Side-chain requirements of a minibinder against a DUF2716 protein

The target is a DUF2716 domain-containing protein from Micromonosporaceae, possibly one domain of the full chain. Its binding site is built mostly from loops and mixes exposed aromatic side chains with many acidic ones. The binder is a helical protein of 80 residues. All structures and binding outcomes here are computed, not measured.

Target sequence: MTLNFCRELSAADWIAHSDLPWQRLVGFGPAGFDAYARLRFLPDPARPGQSENDAAADWPTDQLPTLFEVLATHTTTPEDCYFCVWEGFGNADVTADDDAVYIDEENSGTALERPGGQPGLAPTPAAQPSMPRAPKVVVPHRAYWLFRGPSADVGTWETAAGWPGQRPFSNAEPAFAWPADHAWCVAKDVDPHWAGIGGTRALITQLITDPRLDVVPADPTQNQPLYR

Starting design: MSLVRYLFRKLLYKAHPFLSPDERKQFIKAMRAFEADDYESAEELFKSVLRSMSDRGPFTDDDIREFREMFDDVLRVKKR

Predicted complex (target, then binder):
């Protein structure tokens, strides 16, 4: 199974049409869940103004696979999830000579001799329809690429079907992830050292008590810890 | 996620609004080189991005220096 790049975006309408303040939306996802938590990738700062450069050691193992393992047990649709990836982690535009193999197709060998120029005429233009630009999920201050597939395939953006350009990095965390039944939402904006998680009380309690994960309860209406 | 990856992604986040389309392509190449442990190529590609930004404007020398210093910090943390 692989992820698919989505050109049809309506599955993200509950994100894109939210009335929440943008920082609340990108930090914790949609309102309406019974409980919220933060998964921390670094400890919270020990003092005001602490730099991330001085953060304590990382977790020794990657927490995201474990998180999605648990999340998969808290949905009726673990094989049908959606992922937003921040636009800056990839580039779907196939408009320039970059690593530019995606434009090819018709011409393999036509780079040959051509007739000499005719007086008084412009050079013959190459055939060149551009690919349609890939659509993005847009919220205030952020835009994302949308992918669909099993929760177990989170992060496999480099192998996603249907992507035309520079693919997002392997292991880029999704900015939002949710199952088709909307049982939970994980939100990770690019700046915070944590991801917000909304879901049922049972899910949030299980995450907080899992010793493999650094999850703490959170109130999305309050200011959150941040490095300088 | 390791601290080094977090810091490099934060650098991209802060620079992204100021990058031209061509500079964004080059930054992605720098990140790929970095994630493949090719730090010499990553540094050269990143310096090329900074040169392009400086030549194109309207960035101050302090703006360019800030991004350079953030990248240098990422490399220092990686060496630890």
């Amino acid at each position: 199974m692989t992820l698919n790049f989505c050109r049809e975006l309506s599955a993200a309408d509950w994100i894109a049409h939210s009335d929440l303040p943008w920082q609340r939306l990108v930090g914790f996802g949609p309102a309406g869940f019974d409980a919220y938590a933060r998964l921390r990738f670094l400890p919270d700062p020990a003092r005001p103004g602490q730099s991330e450069n001085d953060a304590a050691a990382d977790w020794p193992t990657d927490q995201l696979p474990t998180l999605f393992e648990v999340l998969a047990t808290h949905t009726t649709t673990p094989e049908d999830c959606y992922f937003c990836v921040w636009e800056g982690f990839g580039n779907a535009d196939v408009t320039a000579d970059d690593d530019a193999v995606y434009i090819d197709e018709e011409n393999s060998g036509t780079a040959l001799e051509r007739p000499g120029g005719q007086p008084g005429l412009a050079p013959t233009p190459a055939a060149q329809p551009s690919m349609p630009r890939a659509p993005k999920v847009v919220v205030p201050h952020r835009a994302y690429w949308l992918f669909r597939g099993p929760s177990a395939d989170v992060g496999t953006w480099e192998t996603a079907a249907g992507w035309p350009g520079q693919r997002p990095f392997s292991n880029a965390e999704p900015a939002f992830a949710w199952p088709a039944d909307h049982a939970w939402c994980v939100a990770k904006d690019v700046d915070p050292h944590w991801a917000g998680i909304g879901g049922t009380r049972a899910l949030i309690t299980q995450l907080i008590t899992d010793p493999r994960l650094d999850v703490v309860p959170a109130d999305p209406t309050q200011n959150q810890p941040l490095y300088r | 996620m390791s601290l080094v990856r977090y810091l490099f992604r934060k650098l991209l986040y802060k620079a992204h609004p100021f990058l031209s389309p061509d500079e964004r392509k080059q930054f992605i190449k720098a990140m790929r080189a970095f994630e493949a442990d090719d730090y010499e190529s990553a540094e050269e590609l990143f310096k090329s991005v900074l040169r392009s930004m400086s030549d194109r404007g309207p960035f101050t020398d302090d703006d360019i220096r800030e991004f350079r210093e953030m990248f240098d910090d990422v490399l220092r943390v990686k060496k630890r």

Initially, the binder's first helix lies across target residues E52, W86, F89 and V190 to H193, while its second helix reaches target F169. Each mutant is made from, and compared with, the best design so far, called the working design.

(1) According to the model, Y6→W + L12→R likely diminishes binding greatly. In the first helix, Y6 rests against target L42, E52 and H193 and hydrogen-bonds to the D191 backbone, while L12 covers target W86 and F89. The mutant has no reliable pose. Tryptophan may fit poorly, or arginine may bring an unpaired charge to the aromatic patch. Neither edit is kept.

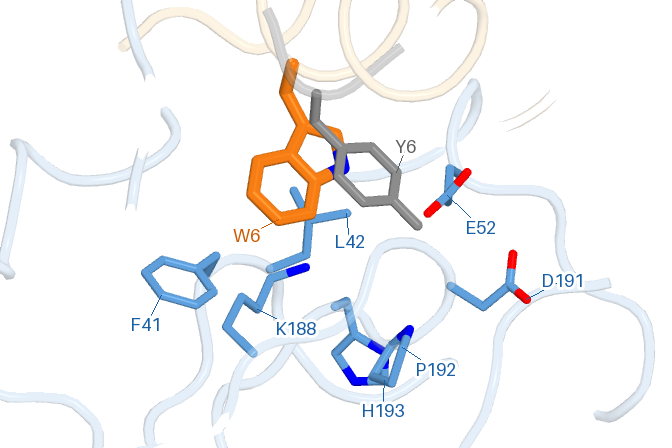
Y6→W near target L42, E52, D191 and H193, with the old side chain gray, the new one orange and target residues blue. Here and below, any dashes link polar atoms that lie close in one sampled model; a bond that most other predictions lack is treated as absent in the text.

(2) With L3→P + L7→V + R9→W + K10→L, predicted binding goes down sharply, and the model cannot place the binder with confidence. The edits remove the salt bridges from R9 to target E173 and from K10 to target E52 and D191. Proline could also disturb the helix where L3 meets target L42, whereas L7 has little contact to lose. No single cause can be isolated, and the starting design stays.

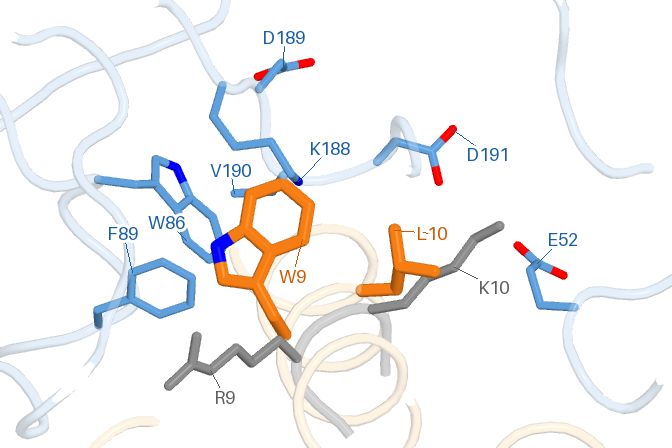
R9→W + K10→L, laid onto the earlier pose, near target E52, F89 and D191.

(3) When Y13→Q + R32→F modifies the binder, its predicted affinity falls steeply. Y13 contacts target W86, R142, V190 and D191. In a shifted pose, glutamine hydrogen-bonds to the V190 backbone but loses R142 and D191. On the second helix, F32 still meets target F169 but cannot reproduce arginine's hydrogen bond to the target R167 backbone. Binder Y6 also loses its backbone partner, and the mutant is discarded.

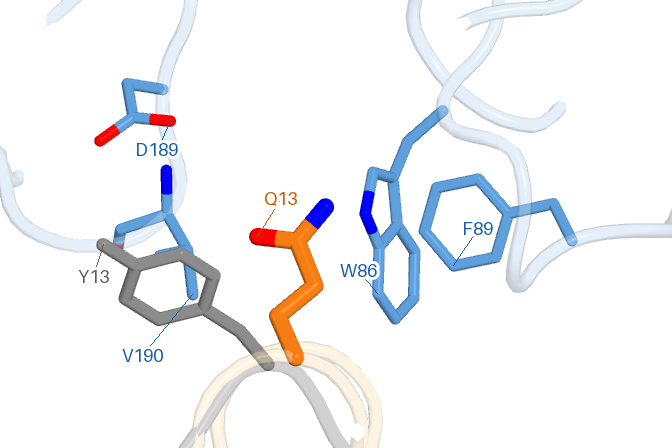
Y13→Q near target W86, F89 and V190, with the old binder laid onto the new pose.

(4) The H16→K + R32→F mutant's modelled grip is much looser than before, and no dependable pose emerges. H16 lies against target W86, E87 and G88, where a flexible lysine may be a poor substitute for a flat ring. Since R32→F also appears in the previous mutant, it could account for both declines. Both edits are dropped.

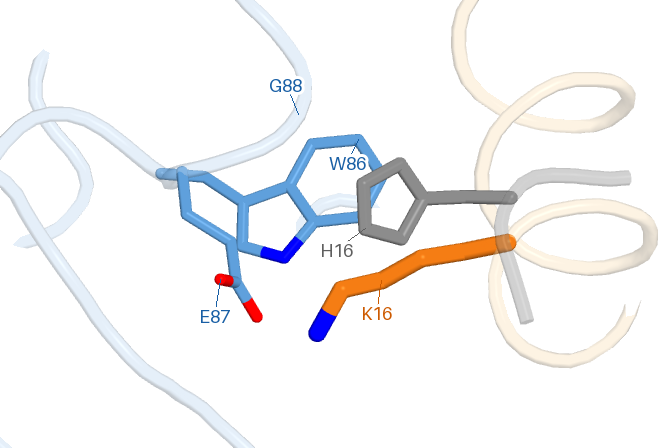
H16→K, laid onto the earlier pose, beside target W86, E87 and G88.

(5) Modelling suggests that, upon Y13→G + K14→R, the binder gains affinity. Glycine gives up tyrosine's packing and hydrogen-bonds to target R142 through its own backbone, perhaps because the helix can now approach more closely. Where K14 has no lasting contact, arginine forms a salt bridge with target D191 and a hydrogen bond to the target R228 backbone. The pose shifts, bringing binder M1 and Y6 onto target W59. The pair enters the working design, with credit unresolved between them.

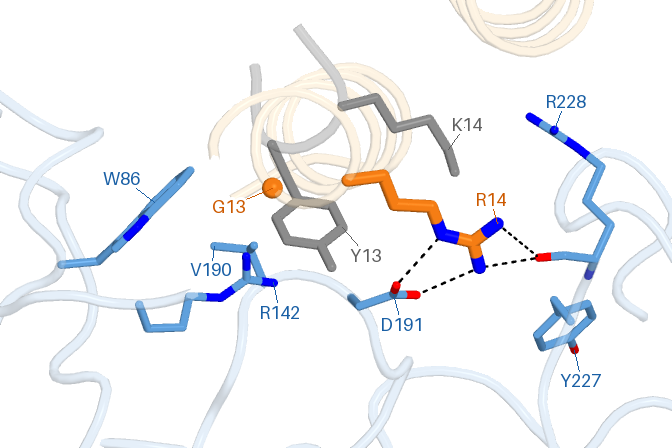
Y13→G + K14→R among target W86, R142, D191 and R228.

(6) Predicted binding strength for R14→K + E35→D seems lower than for the working design. Lysine preserves the salt bridge to target D191 but loses the packing there and the bond to the target R228 backbone, and the binder's N-terminal end leaves target W59. Residue 35 only grazes the target in either form. Arginine's broad, multiply bonding head therefore probably offers more than charge, and R14 and E35 remain.

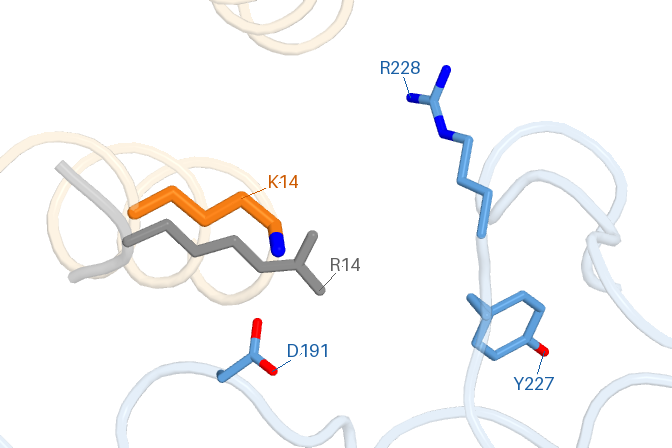
R14→K beside target D191, Y227 and R228.

(7) The model indicates that M1→S + M70→L likely diminishes binding. The N-terminal methionine lies on target W59, a contact that the short, polar serine does not maintain. M70, in the fourth helix, merely brushes target R228, and leucine makes no consistent contact. Lost cover over the tryptophan is a plausible cause, although binder Y6 also loses a hydrogen bond to the target H193 backbone. Both methionines stay.

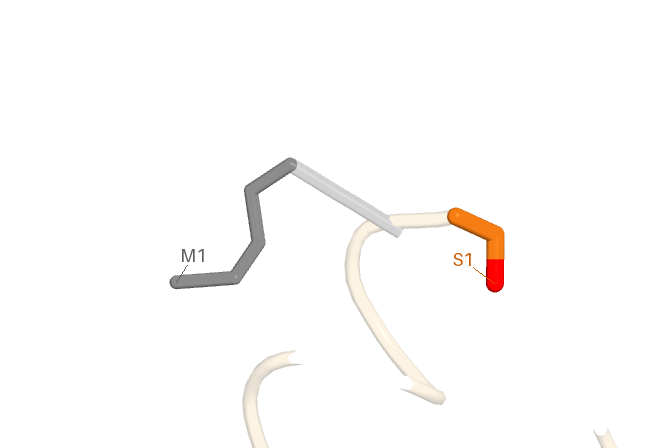
M1→S, with the old binder laid onto the new pose and no target residue near enough to draw.

(8) Under Y6→E + V77→T, computed binding goes down by a large margin. Y6 sits among target E52, W59, P192 and H193, bonding to E52 and the loop backbone. Glutamate finds a salt bridge with target K188 but lies close to the like charge of E52. The pose moves, losing the W59 packing and binder G13's bond to target R142. V77 is peripheral, so position 6 is the likelier cause. The edits are not retained.

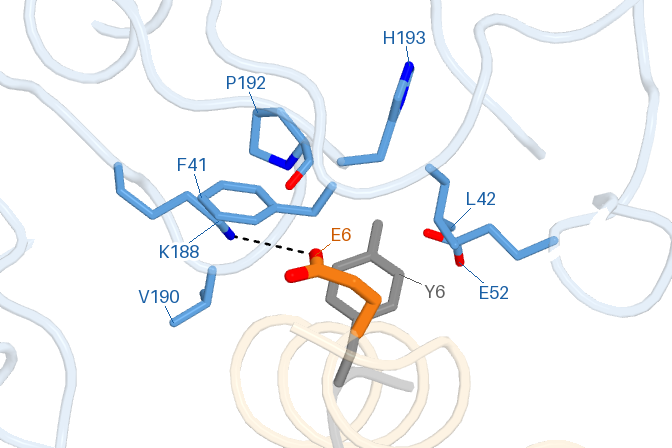
Y6→E near target F41, L42, E52 and K188.

(9) Y6→N + L7→K alters two neighbours in the first helix, and predicted affinity falls markedly. Asparagine is neutral, yet it scarcely reaches target E52 and W59, and binder M1 also leaves W59. K7 keeps leucine's contact with E52 and adds target N53, without a salt bridge. This suggests that position 6 needs a ring's packing surface as well as polarity. The working design is unchanged.

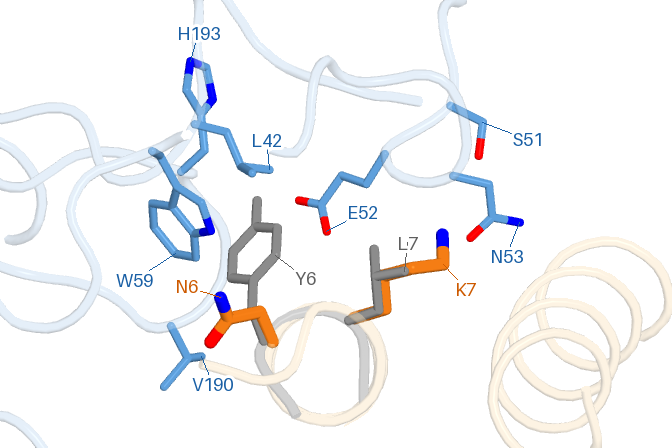
Y6→N + L7→K near target E52, N53, W59 and H193.

(10) The Y6→D + R9→Q mutant's predicted hold is far looser than before, with no trustworthy pose. Aspartate again removes the ring at position 6 and would put an acid near target E52. Glutamine shortens a side chain that spans target F89 and V190 and hydrogen-bonds to N171. Either change could be responsible, and neither is carried forward.

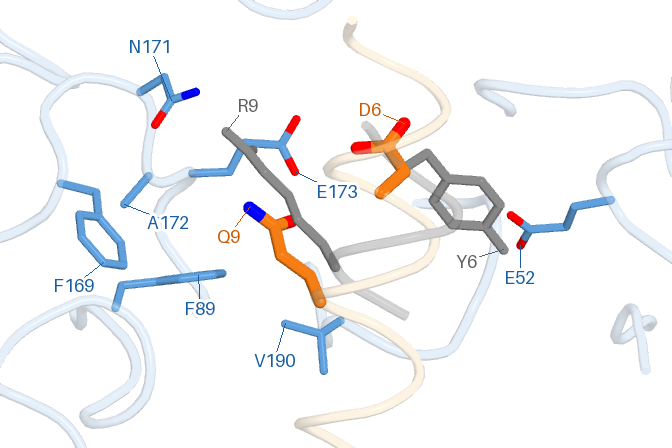
R9→Q + Y6→D near target E52, F89, N171 and V190.

(11) Modelling suggests that, with L3→F + K25→M + E35→G + D73→E, the binder loses affinity. F3 extends leucine's contact with target W59 to L42, E52 and A56, but nearby binder Y6 loses its bonds to the target D191 and H193 backbone. On the fourth helix, E73 trades aspartate's salt bridge with target R228 for a hydrogen bond to N53. Positions 25 and 35 contribute little contact. The added packing apparently does not compensate, and all four edits are set aside.

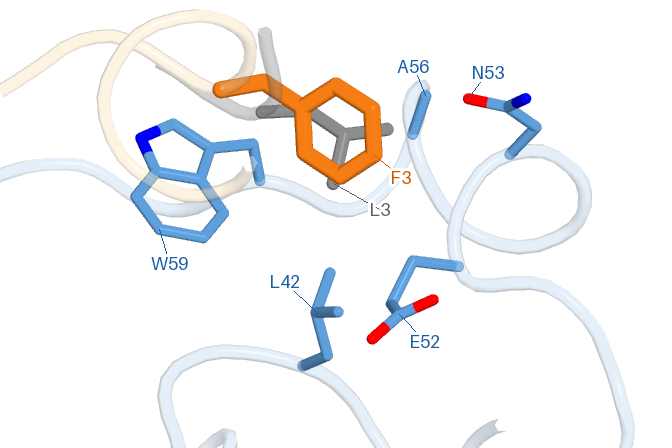
L3→F against target L42, E52, A56 and W59.

(12) Computed binding strength for R9→K + L12→F + P21→Y + E35→Q seems far below that of the working design. K9 pairs with target E173 but gives up V190 and N171. F12 adds target G88 to W86, Y21 reaches target V94, and Q35 bonds to target N171. Meanwhile, binder K10 loses its bond to the target R228 backbone, and binder R24 its salt bridge to target E87. These exchanges do not clearly explain so large a drop. The mutant is not kept.

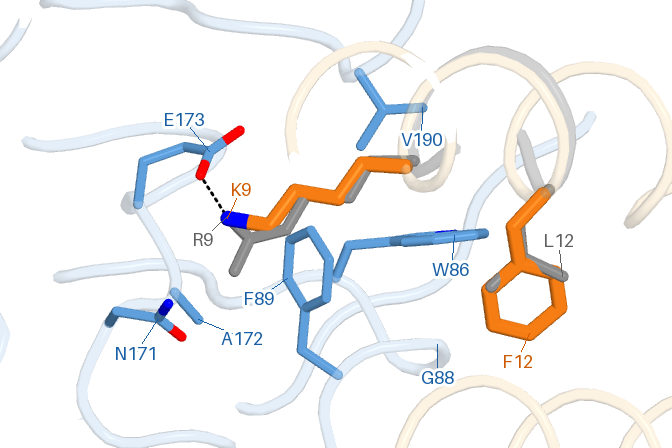
R9→K + L12→F near target W86, G88, F89 and E173.

(13) From what the model says, Y6→H + R9→Y + H16→W + R76→E likely enhances binding. H6 keeps a ring on target W59 and a hydrogen bond to E52, although tyrosine's backbone bonds are gone. Y9 covers target F89 and V190, so a positive charge appears dispensable there. W16 spreads over target W86, E87 and G88 and adds a hydrogen bond to E87, as suits its broad ring and NH group. Residue 76 remains marginal, and binder R5 gains a salt bridge to target E173. All four edits join the working design, none tested alone.

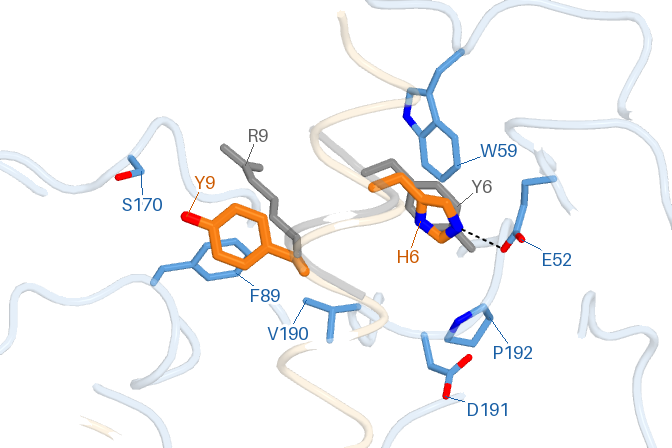
Y6→H + R9→Y near target E52, W59, F89 and V190.

(14) With S2→K + R5→K, predicted binding stays about level. K2 leans on target W59, which serine hardly reaches. K5 loses arginine's salt bridge to target E173 and bonds to the S170 backbone instead of that of N171. The changes may offset each other, or both positions may be tolerant. S2 and R5 are retained.

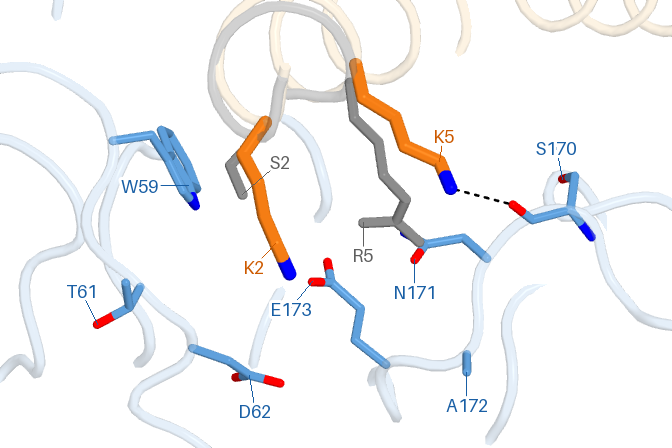
R5→K + S2→K near target W59, S170, N171 and E173.

(15) D72→E + V77→A modifies the fourth helix, and predicted affinity rises. Residue 72 has no stable target contact in either form, and alanine largely withdraws from target N53. Binder E76 replaces D73 in packing against N53, and binder M1 gains target E173. The contacts offer no clear explanation, though both new residues favour helix formation more than the old ones. Both edits are adopted.

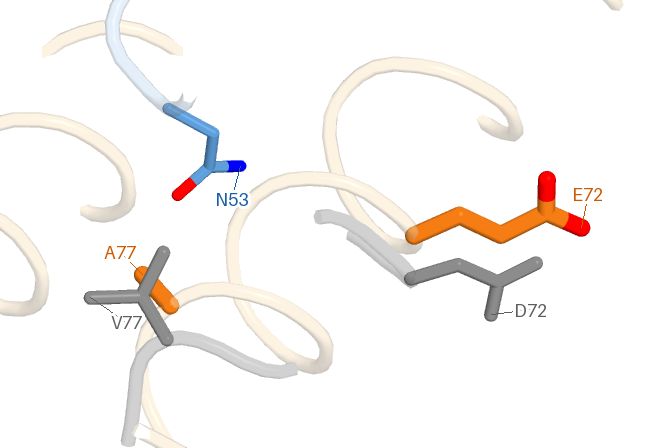
V77→A + D72→E, with target N53.

The best design overall carries Y6→H + R9→Y + Y13→G + K14→R + H16→W + D72→E + R76→E + V77→A. Its interface is confidently modelled, and it is predicted to bind far better than the starting design.

Final design: MSLVRHLFYKLLGRAWPFLSPDERKQFIKAMRAFEADDYESAEELFKSVLRSMSDRGPFTDDDIREFREMFEDVLEAKKR

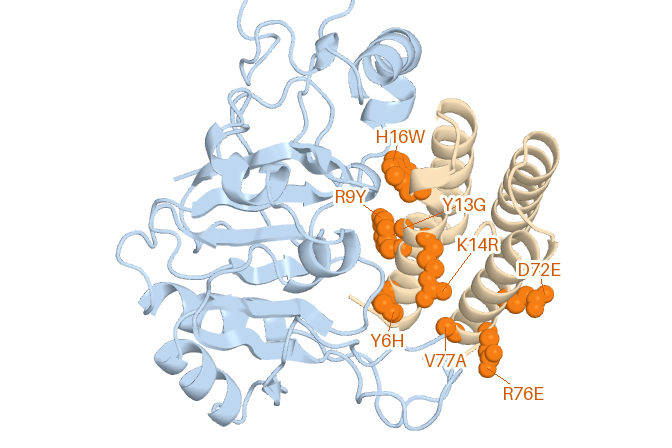
The final complex, with the target pale blue, the binder pale orange and side chains that differ from the start as orange spheres.

For this target, the predictions favour an interface carried by the binder's first helix, although the edits come in groups and individual preferences remain inferences. Target W59 is best served by methionine at binder position 1, leucine at 3 and a polar ring, histidine or tyrosine, at 6. The patch formed by target W86, G88, F89 and V190 suits tyrosine at 9, leucine at 12 and tryptophan at 16. Glycine at 13 lets the backbone meet target R142, while K10 and R14 pair with target E52 and D191. Outside this helix, binder R24, R32 and D73 supply polar links to target E87, N91 and R228.

The predictions argue against acids or small amides at position 6, a positive charge at 12 or 16, lysine in place of R14, and phenylalanine in place of R32. They also discourage adding bulk at 3 or 12 simply to enlarge the contact, since the mutants that do so lose polar bonds elsewhere.